Q: How can a binder cover an oily patch of methionine, leucine and isoleucine while also satisfying the charges and backbone groups around it? That is the problem at this site on a bacterial phosphocarrier protein.

The target sequence is: MTEKVTRQLKIVNEKGLHARAAAKLVEVVEGFDATAEVSHNGQSASGDSIMGLLMLAAAKGSTIDVEIAGSDAEPLADAMAALVADRFGEDM

The starting minibinder, 90 residues long, is: DLLAKAEKALKEMEEILDNPELLEKFLKEVVEEEMEAEEEEEEEEEEEEEKEERERRMRRLKRKLKREAKELKERIRRLKRKRRRRKKNQ

Folding the sequences together gives this model.
């Protein structure tokens, strides 16, 4: 039975899920033996697609839904949540 | 509108890819979160291994960005052809 983890992550950085944020998210996903699917406003993208994530256009204050599966699903979920809460490493 | 979002995403990425200075900054910011390191450290061997890993990841990311931008550009062309056909067939 494949383990799946679900998270809702609130976007808190000023620029939202822009190019740099999307690329950082993909870098985190690629570091784990797991896959992620990210959804926003009825659109979804793979957690390994920078352009797909960028197309979600998630702005500050919005919420993205993440569904994660794989042997590393829980640590990836924690890492993604931490990155988003850290404003993708941005000062604002 | 999917086409509008795709065009905006492609434009944002192309502005980075078409400017070598912006591209280098982008890659460093994504892979290496620290802007500045005071050099002349004692444990230089450990820093060199981390530096090589960061450079390897930056090269991989650069290739991925170029590939994804090219793929999205093709997808946009297909979407525009499909939209024209629906308009023509109405």

A: It needs nonpolar side chains that fit the patch, and polar partners for groups that lose their water. All structures and binding effects discussed here are computed, not measured. Every mutation is in the binder, and each mutant is compared with its parent, the best design so far.

Q: What does p.Glu12Phe + p.Leu72Asn do, in helices 1 and 3?

A: It ranks far lower, with no reliable binding pose. In the parent, Glu12 hydrogen-bonds to the backbone of target Ala19, and Leu72 rests against target Met51 and Met55. Phenylalanine cannot supply that bond, and asparagine is a poor match for methionines, so either change could be responsible.

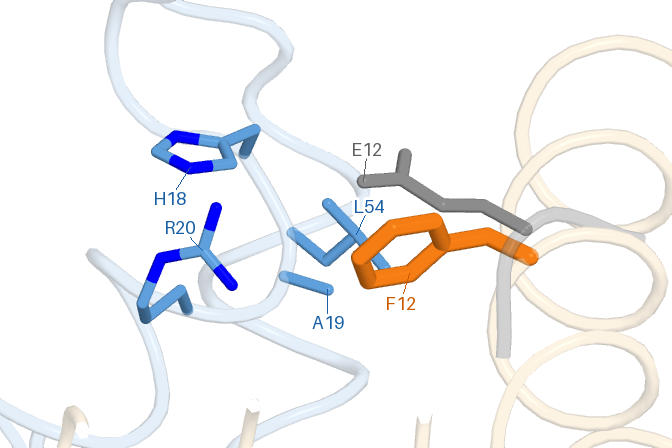
Binder p.Glu12Phe is overlaid on the parent's pose, with the old side chain gray, the new one orange, and target His18, Ala19, Arg20 and Leu54 blue. The close-ups each come from a single predicted structure, whose polar contacts are dashed; the text counts only contacts that most of the models share.

Q: And p.Arg57Asn + p.Glu68Ile, both in helix 3?

A: The pair is predicted to destabilize the complex greatly, leaving its arrangement uncertain. The parent's Arg57 forms a salt bridge with target Glu27, while its Glu68 hydrogen-bonds to the backbone of target Ile50 and Met51. Neither replacement can reproduce those interactions, and their costs cannot be separated.

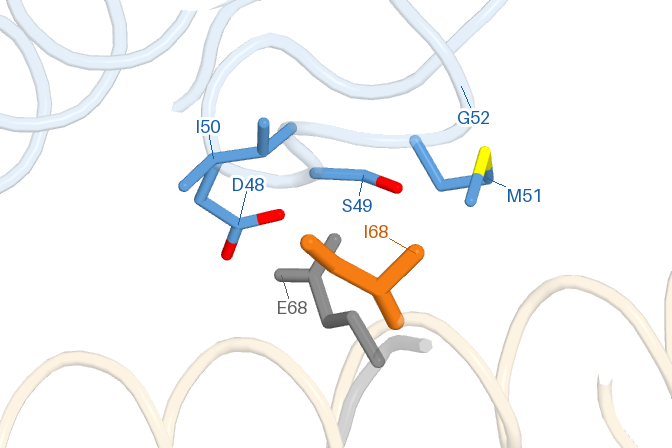
Binder p.Glu68Ile is shown with target residues Asp48 through Gly52.

Q: What about p.Ala6Arg, in helix 1?

A: It ranks far lower. Arginine touches target Met55, as alanine does. Elsewhere, binder Lys5 stops packing against target Gln43 and binder Val30 reaches target Glu27. These shifts explain little, though a long, charged side chain may be unwelcome beside methionine.

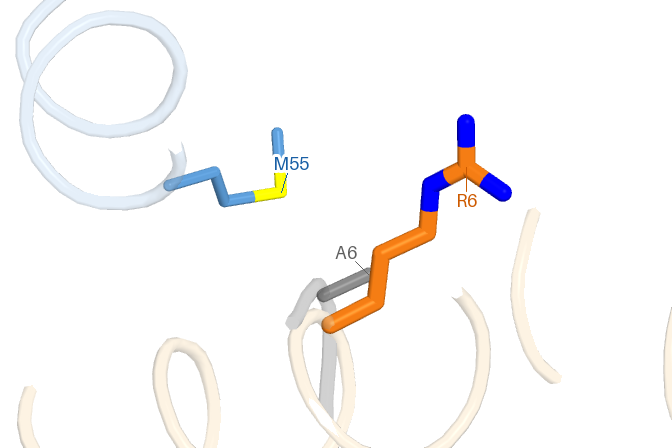
Binder p.Ala6Arg is shown with target Met55.

Q: How does p.Val30Phe + p.Glu33Met fare in helix 2?

A: It is predicted to destabilize the complex. Binder Val30 lies against target Ala23 and Lys24; the ring keeps Ala23 but trades Lys24 for Glu27. Binder Met33 lacks the glutamate's faint contact with Lys24, and binder Lys5 lets go of target Gln43. Neither mutation can be singled out.

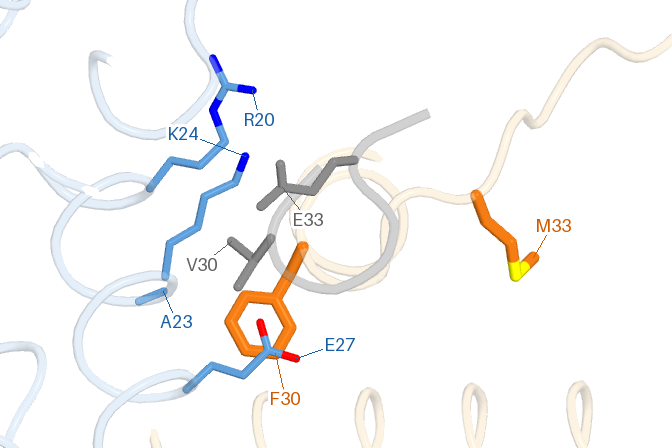
Binder p.Val30Phe + p.Glu33Met appears with target Arg20, Ala23, Lys24 and Glu27.

Q: What if p.Phe26Tyr adds a hydroxyl in helix 2?

A: The mutant ranks far lower and cannot be placed reliably on the target. Binder Phe26 nestles against target Ala19, Arg20 and Ala23. That spot may lack either room or a hydrogen-bond partner for the hydroxyl.

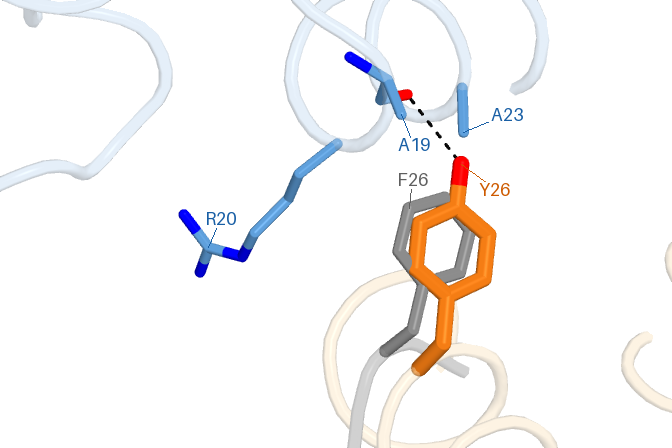
Binder p.Phe26Tyr is shown with target Ala19, Arg20 and Ala23.

Q: And p.Leu61Phe, in helix 3?

A: It ranks lower. Binder Leu61 only grazes target Glu27 and Ile50, whereas phenylalanine packs against target Ala23 and Ile50. However, binder Lys5 and Val30 lose their packing with target Gln43 and Lys24, respectively. The ring may gain its contacts by nudging the binder out of position.

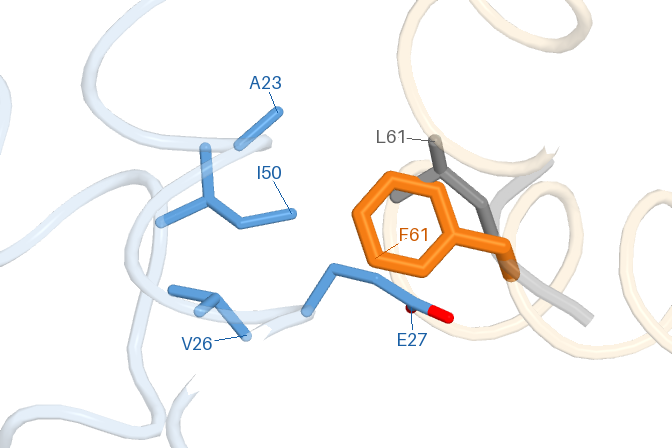
Binder p.Leu61Phe appears with target Ala23, Val26, Glu27 and Ile50.

Q: What comes of p.Phe26Tyr + p.Arg60His?

A: Strong destabilization is predicted, with no dependable pose. Binder Arg60, in helix 3, only brushes target Glu27 and Glu30. Tyrosine alone already gives a large drop, so the histidine evidently fails to rescue it.

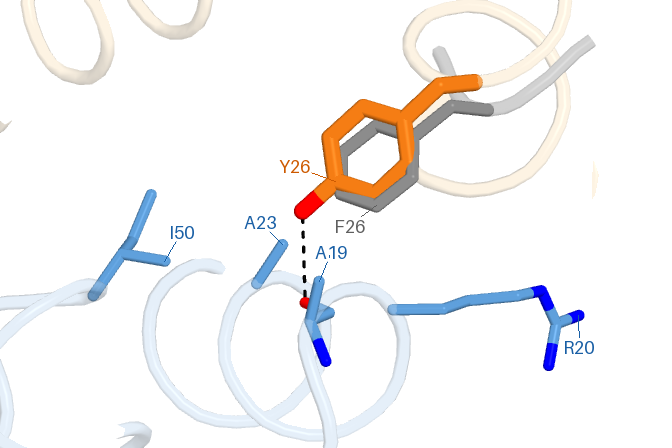
Binder p.Phe26Tyr is drawn with target Ala19, Arg20, Ala23 and Ile50.

Q: How about p.Met13Val + p.Glu24Gln, in helices 1 and 2?

A: This mutant ranks higher and becomes the parent. Binder Val13 keeps the methionine's contact with target Met51, and binder position 24 has no steady contact before or after. Binder Val30 gains target Glu27, while binder Lys5 loses packing against target Gln43. A compact, less flexible valine may fit more easily, or removing a charge may help, but neither mutation is tested alone.

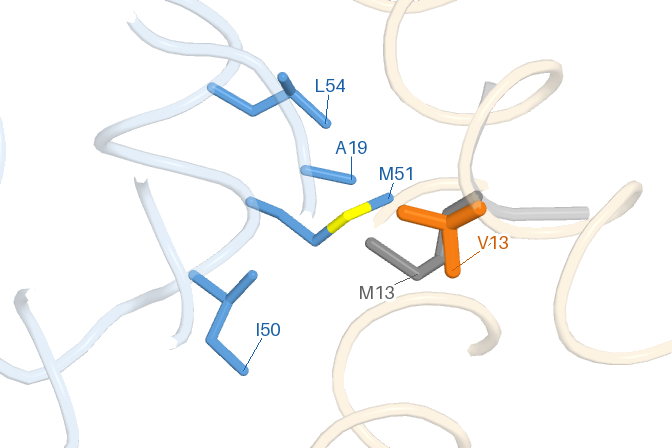
Binder p.Met13Val appears with target Ala19, Ile50, Met51 and Leu54.

Q: What does the charge reversal p.Lys64Asp do in helix 3?

A: It is predicted to destabilize the complex severely. Binder Lys64 lies along target Val26 and Ile50, forms a salt bridge with target Glu30 and hydrogen-bonds to the backbone of target Asp48. Aspartate loses all of this and puts a negative charge near Glu30, which probably repels it.

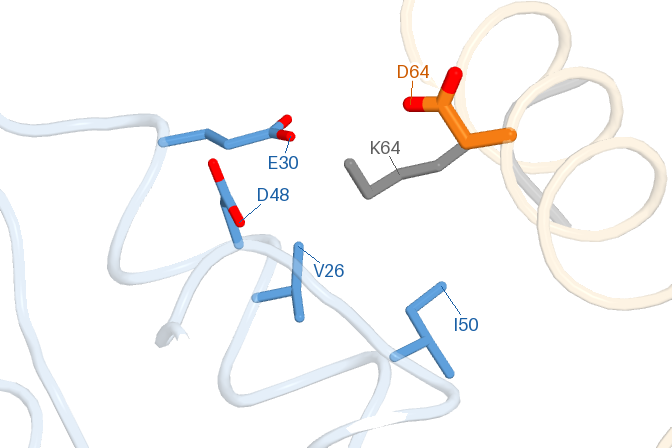
Binder p.Lys64Asp is shown with target Val26, Glu30, Asp48 and Ile50.

Q: And p.Glu33Phe, in helix 2?

A: It ranks far lower. Neither side chain touches the target steadily, and the only loss is between binder Val30 and target Glu27. The contacts do not account for so large a drop.

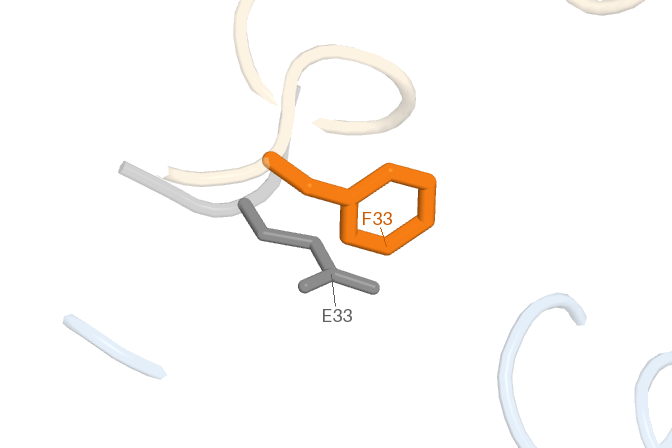
Binder p.Glu33Phe is shown with no target residue near enough to draw.

Q: What happens with p.Val30Leu + p.Glu33Asn?

A: The complex is predicted to be less stable. Binder Leu30 keeps target Ala23 and Lys24 but loses Glu27, and position 33 still has no steady partner. Binder Glu29 and Lys64 also lose packing against target Arg20 and Val26, respectively. Leucine's shape may alter how the helix sits, though the asparagine could contribute.

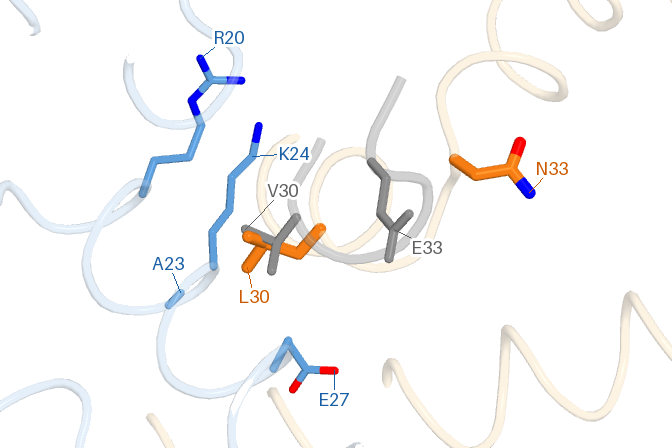
Binder p.Val30Leu + p.Glu33Asn appears with target Arg20, Ala23, Lys24 and Glu27.

Q: How does p.Leu72Phe compare?

A: It ranks lower. The ring meets target Met51 and Met55, just as leucine does. Binder Glu29 gains a backbone hydrogen bond with target Lys24, but binder Lys5 loses its bond to target Gln43. The added bulk seems to shift the interface without finding new partners of its own.

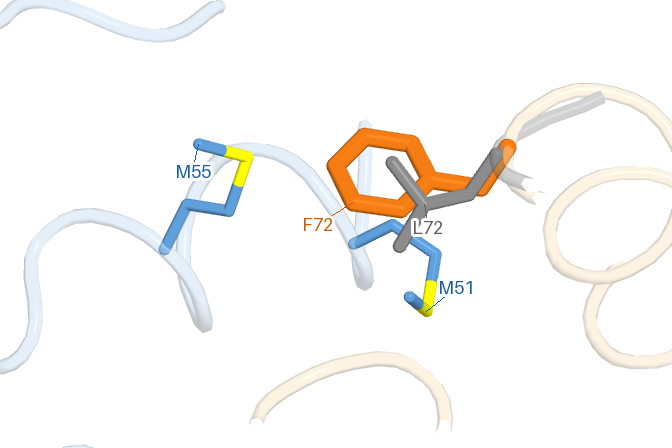
Binder p.Leu72Phe is shown with target Met51 and Met55.

Q: And p.Glu68Phe?

A: A large destabilization is predicted, and no trustworthy pose emerges. In the parent, Glu68 hydrogen-bonds to target Ser49 and the backbone of Ile50 and Met51, at the start of a helix. Exposed backbone NH groups at such a spot suit a carboxylate. Phenylalanine, like the earlier isoleucine, would presumably leave them unsatisfied.

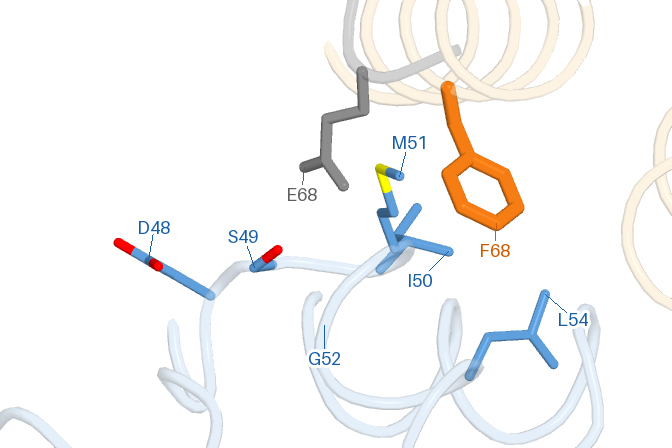
Binder p.Glu68Phe appears with target Asp48 through Gly52 and Leu54.

Q: What about p.Phe26Leu, which stays nonpolar?

A: It ranks far lower. Leucine keeps target Arg20 but loses Ala19 and Ala23, and binder Glu29 stops packing against Arg20. New salt bridges from binder Glu33 and Glu34 to target Lys24 do not compensate. Together with the tyrosine result, this suggests a spot closely matched to a plain phenyl ring.

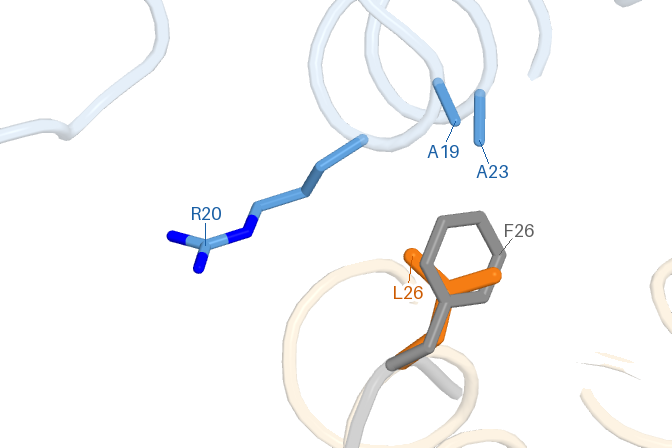
Binder p.Phe26Leu is shown with target Ala19, Arg20 and Ala23.

Q: What does p.Lys5Phe + p.Glu12Asp do in helix 1?

A: The ranking is essentially unchanged, so the parent stays. Binder position 5 trades a hydrogen bond with target Gln43 for packing against target Ala57. The shorter Asp12 loses target Ala19 and Leu54, while binder Glu33 gains a salt bridge with target Lys24. Gains and losses may cancel.

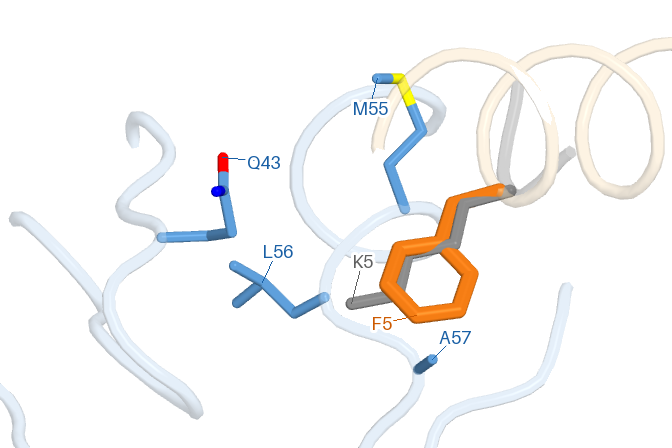
Binder p.Lys5Phe appears with target Gln43, Met55, Leu56 and Ala57.

Q: And p.Glu12Asp + p.Val30Ile?

A: This pair ranks far lower. Binder Asp12 again has no steady contact. Binder Ile30 keeps valine's partners and adds target Arg20, while binder Glu29 loses its packing there. Isoleucine may crowd its neighbor, or the aspartate's losses may go uncompensated this time.

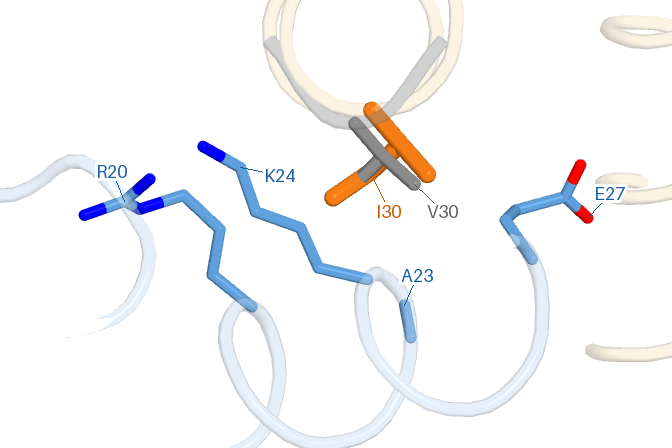
Binder p.Val30Ile is drawn with target Arg20, Ala23, Lys24 and Glu27.

Q: How does p.Glu68Arg + p.Arg75Lys fare in helix 3?

A: It is predicted to destabilize the complex greatly, and the binder's placement is uncertain. Binder Arg75 only skims target Met55, so position 68 is the likelier cause. Arginine donates hydrogen bonds where the backbone of target Ile50 and Met51 appears to need an acceptor.

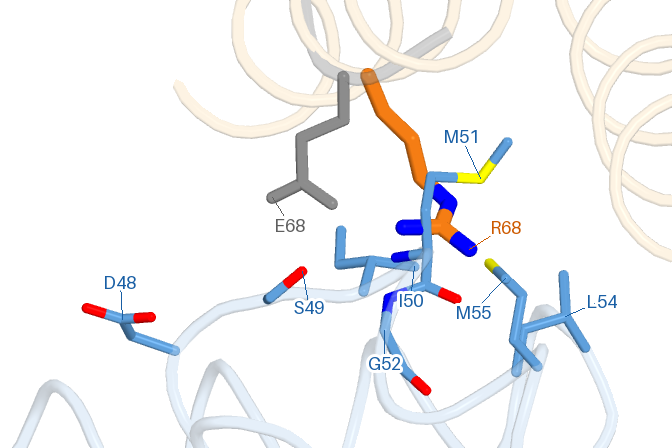
Binder p.Glu68Arg is overlaid on the parent's pose with target Asp48 through Gly52, Leu54 and Met55.

Q: What about p.Glu29Asp, in helix 2?

A: It is predicted to stabilize the complex, and this mutant becomes the parent. Aspartate keeps the packing and salt bridge with target Arg20 and adds a backbone hydrogen bond with target Lys24. The shorter side chain may let the helix settle closer while preserving the charge pair.

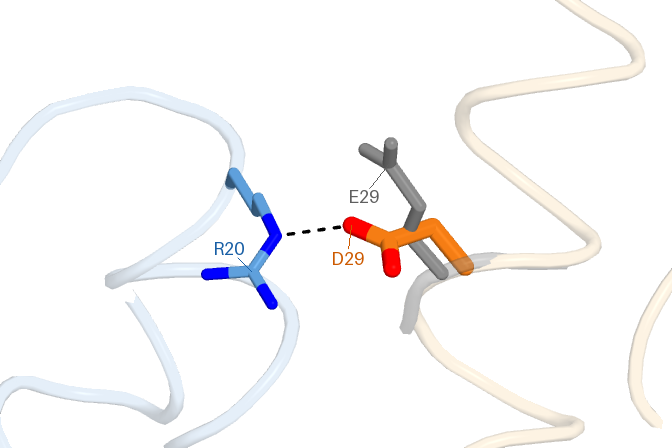
Binder p.Glu29Asp is shown with target Arg20.

Q: And p.Ala9Val, in helix 1?

A: It ranks about level with the parent and is not kept. Valine adds target Met55 to alanine's contact with target Leu54. Binder Lys5 also reaches Met55 but loses its bond to target Gln43, and binder Leu72 loses Met55. The contacts seem to be redistributed with no net benefit.

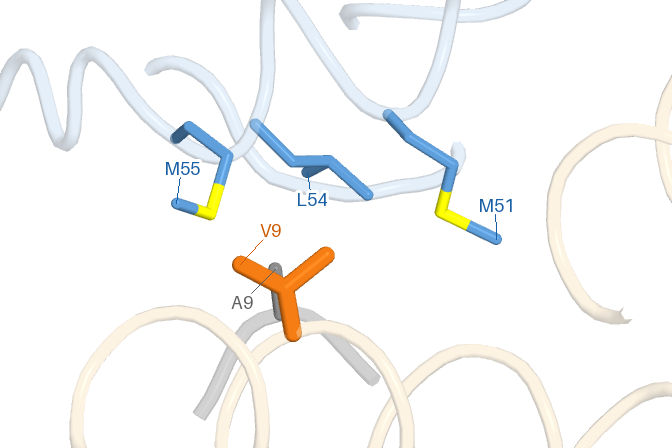
Binder p.Ala9Val appears with target Met51, Leu54 and Met55.

Q: Which design comes out best overall?

A: The one carrying p.Met13Val + p.Glu24Gln + p.Glu29Asp. It ranks far higher than the start, and its interface is predicted with confidence.

Its sequence is: DLLAKAEKALKEVEEILDNPELLQKFLKDVVEEEMEAEEEEEEEEEEEEEKEERERRMRRLKRKLKREAKELKERIRRLKRKRRRRKKNQ

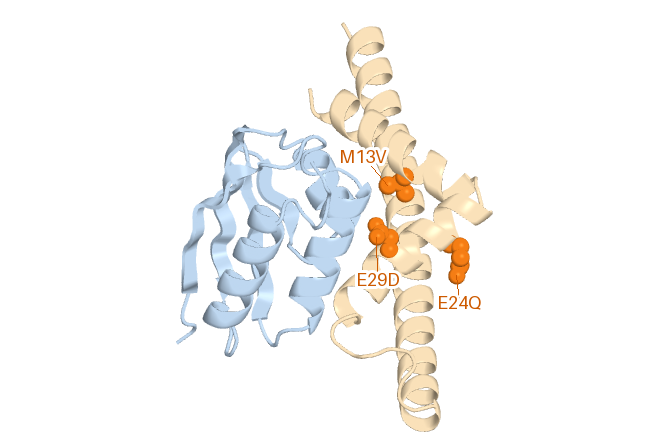
The final complex shows the target in pale blue and the binder in pale orange, with side chains changed from the start as orange spheres.

Q: So what does this target want from a binder?

A: The predictions favor three binder anchors: phenylalanine at 26 against target Ala19, Arg20 and Ala23; lysine at 64 pairing with target Glu30; and glutamate at 68 accepting hydrogen bonds from target Ser49 and the adjoining backbone.

Over target Met51, Leu54 and Met55, they favor modest nonpolar side chains: binder Ala6, alanine or valine at 9, Val13 and Leu72. At the charged rim, binder Asp29 is preferred to glutamate opposite target Arg20. The best design also keeps binder Val30, with Glu12 bonding to the backbone of target Ala19, Glu33 pairing with target Lys24, and Arg57 pairing with target Glu27. Of those four, only Glu33 is tested alone.

The predictions disfavor tyrosine or leucine at binder position 26, a negative charge at 64, nonpolar or positive residues at 68, arginine at 6, and phenylalanine at 33, 61 or 72. Overall, they favor close fit and matched polar groups over added hydrophobic bulk.